Our target is the oxoglutarate dehydrogenase inhibitor from Tetrasphaera australiensis: MAPADRPWLEIDGDRYPLIGPTTVLGRDTGASIILDDANISRRHCEIRVTADGPHLVARIKDLGSTNGTWVNGGRADSLLLKTGDRITIGQTALIFHAGRR

Our starting binder is a 125-residue nanobody: EVQLVESGGGLVQPGGSLRLSCAASGVTSSFKLAGWFRQAPGKGREFVATHRIVGGGVRTNYADSVKGRFTISRDNAGNSVYLQMNSLRAEDTAVYYCLFTKYSSVLTGGGDSYWGQGTQVTVSS

Predicted structure:
């Protein structure tokens, strides 16, 4: 499957495909994507990719983080993501891209 | 192939200092991000400090538990990273691992992130 067909995160200009069904973002080696930000919790949030008919959909869920998970400036506990959504955890900004499927 | 060698660990009294070094060899391109993690007995490997080269500048980050006591630095070539550890405490006892990666923000590796073998730091009470 082509990388453009899967959801990915844009972080500091780099592209990080969401390969598995669950991607944990955090500051610790237990996370799937480890970020060098002291204001991010060890396991901060997760993005779960599931099939919804012919499309892949992604849901972000806060994992009890200290500083919260923010999407487009609003605090989120659980939220479906769409392309262009700006996620902020700690001082790190990420942009979600849904891909073609 | 890229190999990382840590040095500078050892036994030290509380309040003492150590300087850790990590040298990368076999490097074919520069690393944007270098850092230190540590692992205490029975715990996971945790973030300590990072040194990032961004837009011609330098950005450093520290875990809250070490701020003001630890300083990360790199040599001019960027293939060695150092951790100056001052005012050491018993809870700093751990195996310290260096990390190099070509990515600017993400520490987890595939073929472009490299971990050292670890160096033991023991702070005796």
């Amino acid at each position: 499957m082509a990388p453009a067909d899967r959801p990915w995160l844009e972080i500091d200009g780099d592209r990080y495909p969401l390969i598995g069904p669950t991607t944990v973002l955090g500051r610790d080696t237990g996370a799937s994507i480890i970020l060098d930000d002291a204001n991010i919790s060890r396991r901060h949030c997760e993005i779960r990719v599931t099939a919804d008919g012919p499309h892949l959909v992604a849901r972000i869920k806060d994992l009890g983080s200290t500083n919260g998970t923010w999407v487009n400036g609003g605090r989120a506990d659980s939220l479906l993501l769409k392309t262009g959504d700006r996620i902020t955890i700690g001082q790190t900004a990420l942009i979600f891209h849904a891909g073609r499927r | 192939e890229v190999q990382l060698v840590e040095s500078g660990g050892g036994l030290v009294q509380p309040g003492g200092s150590l300087r850790l070094s990590c040298a990368a060899s076999g490097v074919t391109s520069s690393f944007k991000l270098a850092g230190w993690f540590r692992q205490a007995p029975g715990k996971g490997r945790e973030f300590v400090a990072t040194h990032r080269i961004v837009g011609g500048g330098v950005r450093t980050n520290y875990a809250d538990s070490v701020k003001g006591r630890f300083t990360i630095s790199r040599d001019n070539a960027g293939n060695s990273v150092y951790l100056q550890m001052n005012s050491l405490r018993a809870e700093d006892t751990a195996v310290y691992y260096c990390l190099f990666t070509k990515y600017s923000s993400v520490l987890t590796g595939g073929g472009d992130s490299y971990w050292g073998q670890g160096t033991q730091v023991t702070v005796s009470s």

The site includes strands carrying the target's Asp14, Tyr16, Ile33 and Ile34, and loops carrying Asp12, Ile19, Ser32 and Asp36. Numbering runs sequentially along each chain, with no antibody scheme. The structures are predicted, and every outcome is computed from them rather than measured.

We begin in the binder's CDR3, with tyrosine in place of Gly109. The starting design has no reliable pose, so we cannot say what the glycine touches. The modelled interaction gets stronger, and this mutant becomes the current lead. The tyrosine hydrogen-bonds to the backbone of the target's Pro17 and rests against Ile19 and Ser32, probably giving the loop an anchor.

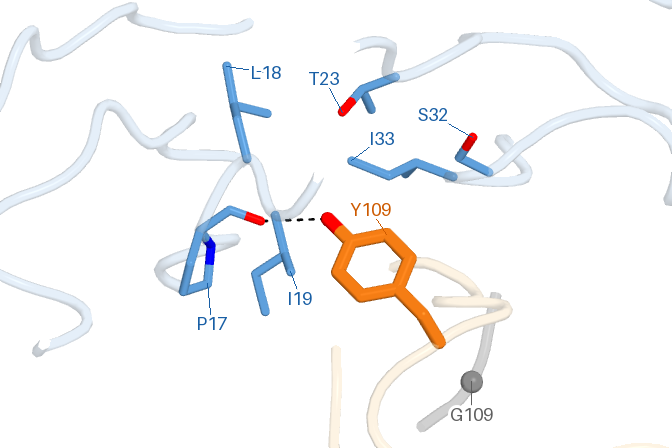
Tyrosine (new, orange) in place of Gly109 (old, gray, overlaid on the new pose), near target Pro17, Ile19 and Ser32 (blue). Each close-up shows one of several predicted models, with close polar atoms joined by dashes; a bond that most other predictions lack is treated as absent in the text.

In CDR1 we try asparagine in place of Leu33, which only grazes the target's Asp36. This mutant comes out behind in the prediction. It has no dependable pose, so perhaps leucine's hydrophobic side chain supports the binder's own loops.

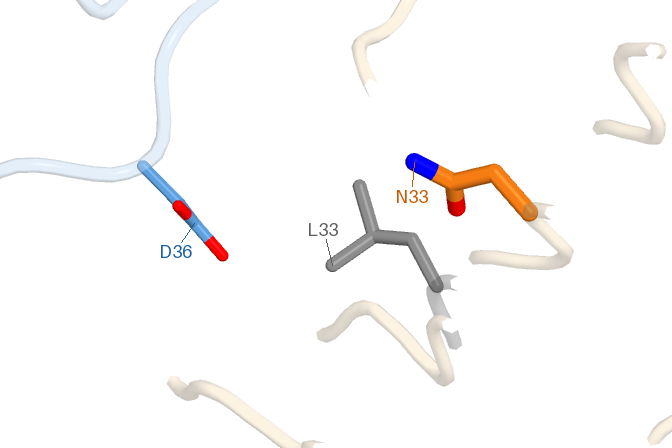
Asparagine in place of Leu33, with target Asp36.

Next is lysine in place of Thr50, a CDR2 residue that lies against the target's Asp36 and hydrogen-bonds to it. The modelled interaction gets weaker, and the binder's placement becomes uncertain. Opposite charges attract, but lysine may be too long for a spot where threonine's hydroxyl already reaches its partner.

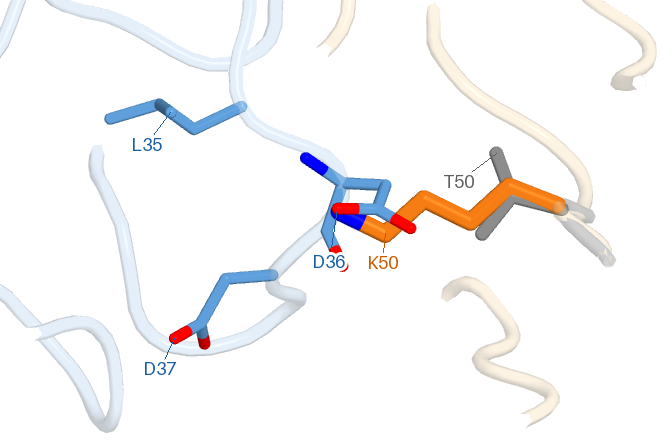
Lysine in place of Thr50, overlaid on the earlier pose near target Leu35, Asp36 and Asp37.

Back in CDR3, we put leucine in place of Tyr103, which packs against the target's Asp14 and Tyr16. The mutant comes out far ahead in the prediction and becomes the current lead, keeping Tyr109. Leucine touches the same residues, so the contacts alone don't explain the gain. A smaller hydrophobic side chain may simply fit better.

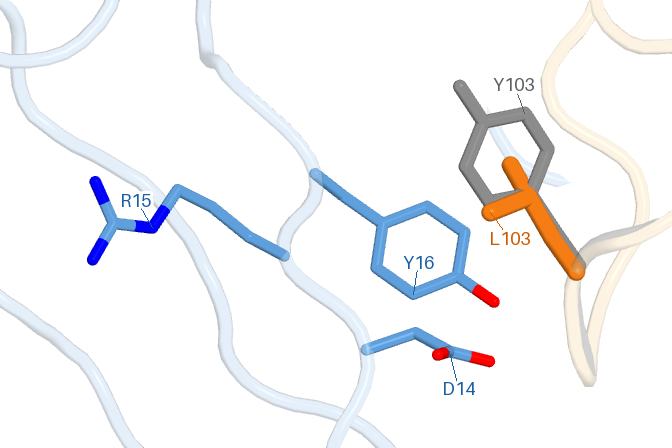
Leucine in place of Tyr103, with target Asp14, Arg15 and Tyr16.

Now take alanine in place of Ser105, which leans on the target's Tyr16 and hydrogen-bonds to it through the binder's backbone. The prediction is essentially unchanged, and the current lead keeps serine. Alanine preserves both contacts, suggesting that the hydroxyl is dispensable. A salt bridge also appears between binder Glu46 and target Arg27, without evident benefit.

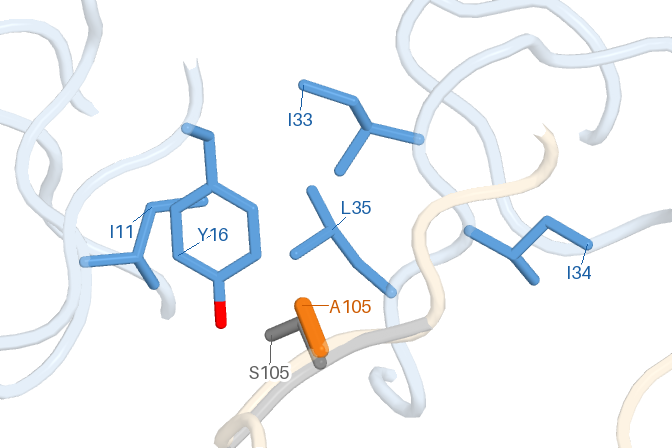
Alanine in place of Ser105, with target Ile11, Tyr16 and Ile33.

What about arginine in place of Lys32, the CDR1 residue that forms a salt bridge with the target's Asp14? The modelled interaction gets much weaker. Arginine finds no stable partner, and although binder Ser105 gains contacts, Leu103 comes away from target Asp14 and Tyr16. The charge is the same, so the broader tip of arginine is the likely problem.

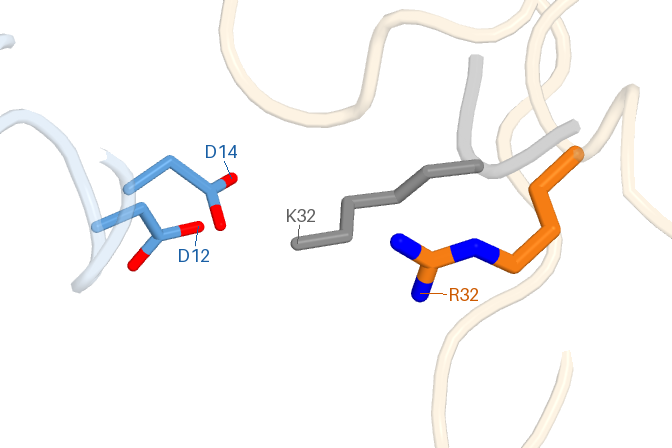
Arginine in place of Lys32, with target Asp12 and Asp14.

The next mutant has glutamate in place of Thr108. This threonine touches the target's Ser32 and Ile34, and both its backbone and its hydroxyl bond to Ser32's backbone. In the prediction, the mutant falls behind. Glutamate keeps the packing and the backbone pairing, but the side-chain hydrogen bond goes, as does a salt bridge from binder Glu46 to target Arg42. Either loss could contribute.

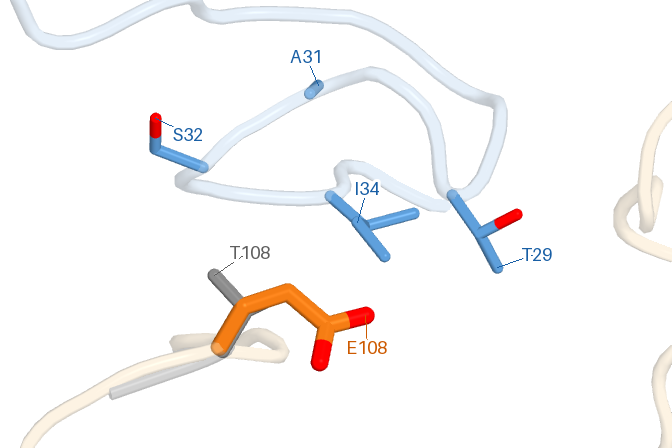
Glutamate in place of Thr108, with target Ser32 and Ile34.

Consider leucine in place of Ser104, which hydrogen-bonds with the target's Asp14, Tyr16 and Ile11 backbone while touching Asp12. Here the modelled interaction weakens sharply. Leucine merely brushes Asp14 and Tyr16, and the binder loses Lys32's salt bridge and Leu103's packing. A small polar residue seems to hold this whole stretch close to the target.

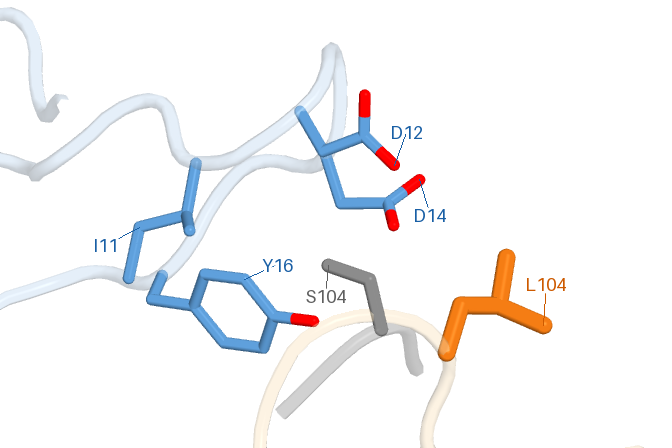
Leucine in place of Ser104, with target Ile11, Asp12, Asp14 and Tyr16.

We turn to phenylalanine in place of Tyr109, which in the current lead bonds to the target's Pro17 backbone and touches Ile19. This mutant comes out far behind in the prediction. The ring now lies against target Tyr16, Pro17 and Ile33, while the binder's Leu103 and Ser104 lose contacts. Tyrosine's hydroxyl probably positions the ring, and the loop with it.

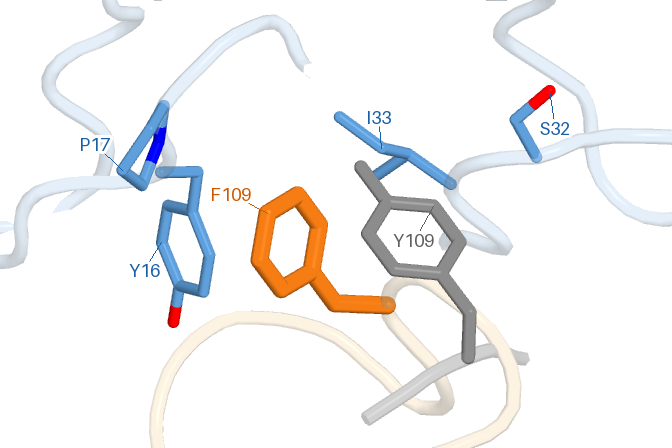
Phenylalanine in place of Tyr109, with the old binder overlaid on the new pose near target Tyr16, Pro17 and Ile33.

At the same position we try glycine in place of Tyr109, returning that partner of target Pro17 and Ile19 to its starting identity. The modelled interaction gets much weaker. Glycine makes no lasting contact, binder Leu103 leaves target Asp14, and binder Leu107 leaves Tyr16 and Ile33. Even with Leu103 present, the loop appears to need its tyrosine.

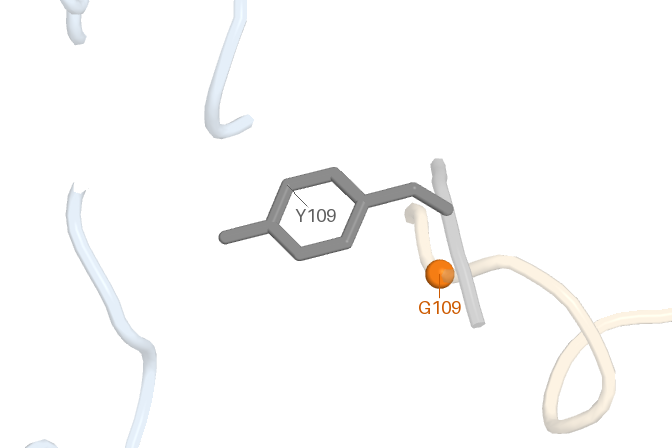
Glycine in place of Tyr109, with the old binder overlaid on the new pose.

Now we put phenylalanine in place of Leu33, at the edge of contact with the target's Asp36. The prediction puts this mutant behind. The ring does pack against Asp36, and the binder's Glu46 and Phe47 gain contacts, so the interface offers no clear explanation. Since asparagine also fell behind, leucine's size and hydrophobicity may suit the binder's own structure.

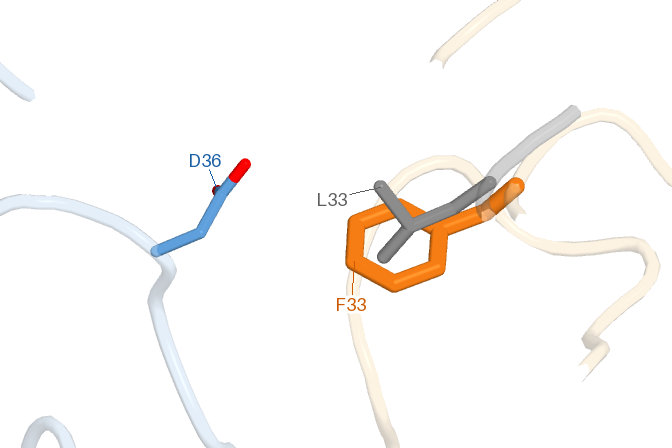
Phenylalanine in place of Leu33, with target Asp36.

In CDR2 comes lysine in place of Arg52, which forms a salt bridge with the target's Asp36. The modelled interaction gets stronger, and Lys52 joins Leu103 and Tyr109 in the current lead. Lysine pairs with both Asp12 and Asp36, and binder Glu46 gains a bridge to target Arg27. That last bridge also appeared in mutants that did not advance, so reaching both aspartates is the likelier reason.

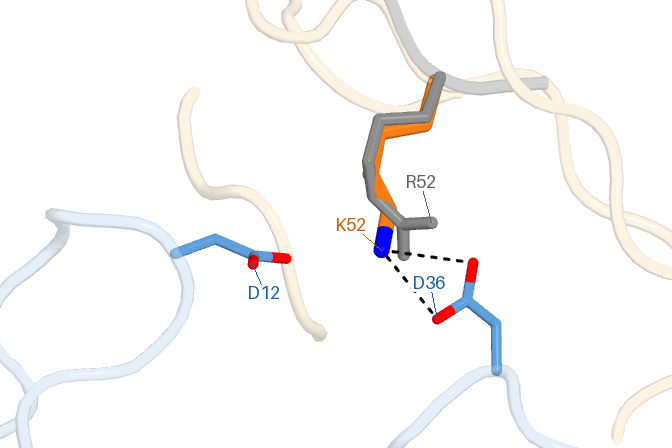
Lysine in place of Arg52, with target Asp12 and Asp36.

On this background we revisit arginine in place of Lys32, still paired with the target's Asp14. The mutant lands far behind in the prediction, with no trustworthy pose. That supports the inference that this position depends on lysine's shape as well as its charge.

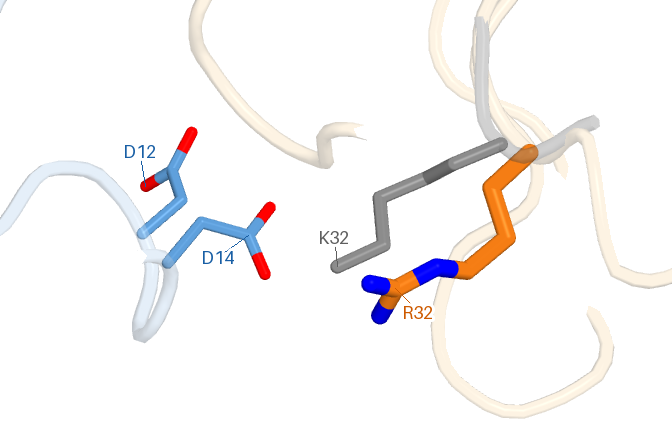
Arginine in place of Lys32, overlaid on the earlier pose near target Asp12 and Asp14.

Another mutation puts arginine in place of Val106, which packs against the target's Ile34 and pairs with it backbone to backbone. The modelled interaction is far weaker, and no convincing pose emerges. Valine favors an extended backbone and suits a hydrophobic neighbor, so a long, charged replacement plausibly disrupts the pairing.

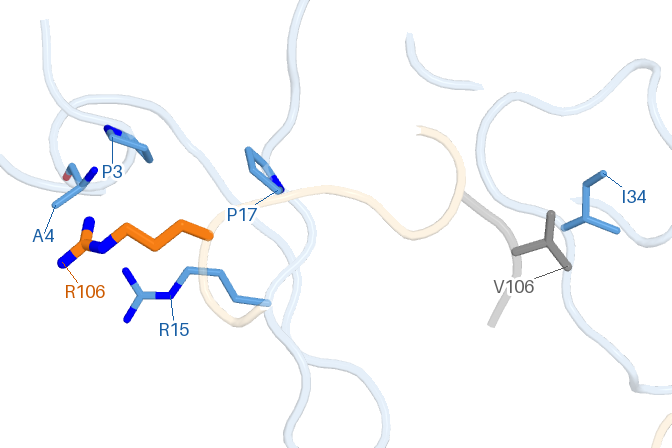
Arginine in place of Val106, overlaid on the earlier pose, with target Arg15, Pro17 and Ile34.

Then we have aspartate in place of Leu103, which rests on the target's Asp14 and Tyr16. It comes out far behind in the prediction. Aspartate scarcely reaches Asp14, and the neighboring binder Ser104 loses hydrogen bonds. Repulsion between the acidic side chains, together with lost packing, is a reasonable explanation.

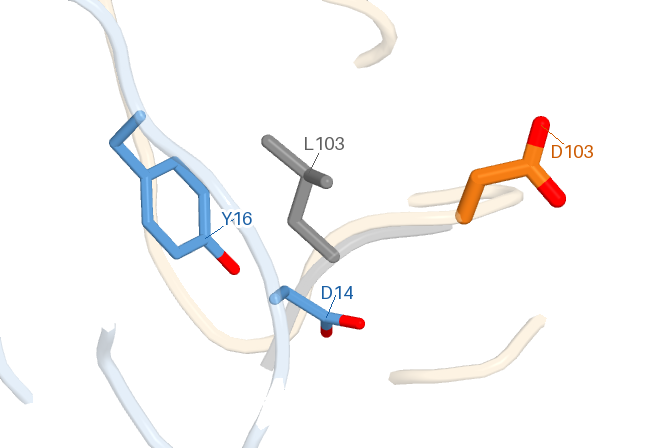
Aspartate in place of Leu103, with target Asp14 and Tyr16.

Take leucine in place of Ser105, with its packing and backbone hydrogen bond to the target's Tyr16. The modelled interaction gets weaker. Leucine reaches target Ile11, Tyr16, Ile33 and Leu35, but that hydrogen bond disappears, and the binder's Leu103 and Ser104 lose contacts. Alanine was tolerated, so the extra bulk probably displaces the loop.

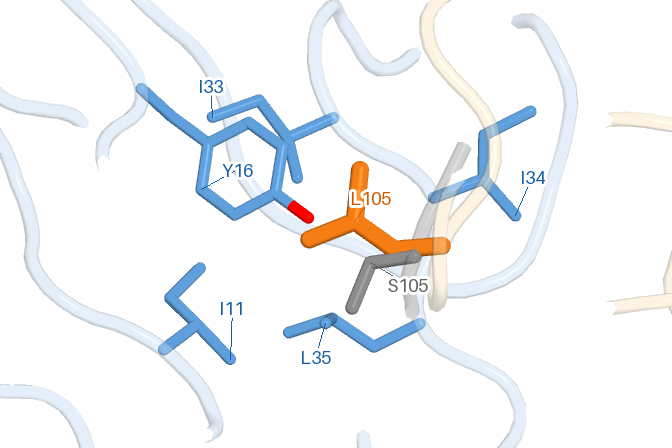
Leucine in place of Ser105, with target Ile11, Tyr16, Ile33 and Leu35.

The best design overall has lysine in place of Arg52, leucine in place of Tyr103 and tyrosine in place of Gly109. It comes out far ahead of the start in the prediction, with a confidently modelled interface.

Its sequence is: EVQLVESGGGLVQPGGSLRLSCAASGVTSSFKLAGWFRQAPGKGREFVATHKIVGGGVRTNYADSVKGRFTISRDNAGNSVYLQMNSLRAEDTAVYYCLFTKLSSVLTYGGDSYWGQGTQVTVSS

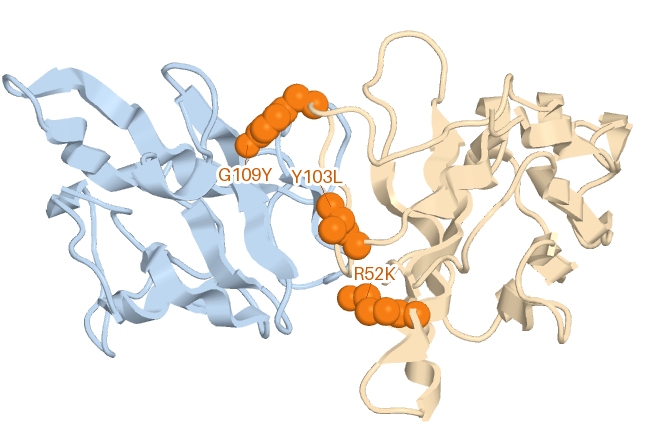
The final complex, with the target pale blue, the binder pale orange and the mutated side chains as orange spheres.

So what does this target want? The predictions favor a CDR3 that lies closely along its strands. That means leucine at binder position 103, a hydrogen-bonding serine at 104 and a small residue at 105. Val106 and Thr108 pair with the target's backbone, Leu107 covers its Tyr16 and Ile33, and position 109 needs tyrosine, hydroxyl included.

Facing the target's Asp12, Asp14 and Asp36, the predictions favor lysine over arginine at binder positions 32 and 52, with threonine at 50 and leucine at 33. The binder's framework adds contacts through Phe37, Arg45, Glu46, Phe47, Asn61 and Trp115, though none was mutated.

The predictions argue against bulk at 104 or 105, and against the charged replacements tried at 50, 103, 106 and 108. They also warn against gaining hydrophobic contact at the expense of the hydrogen bonds around the binder's Ser104.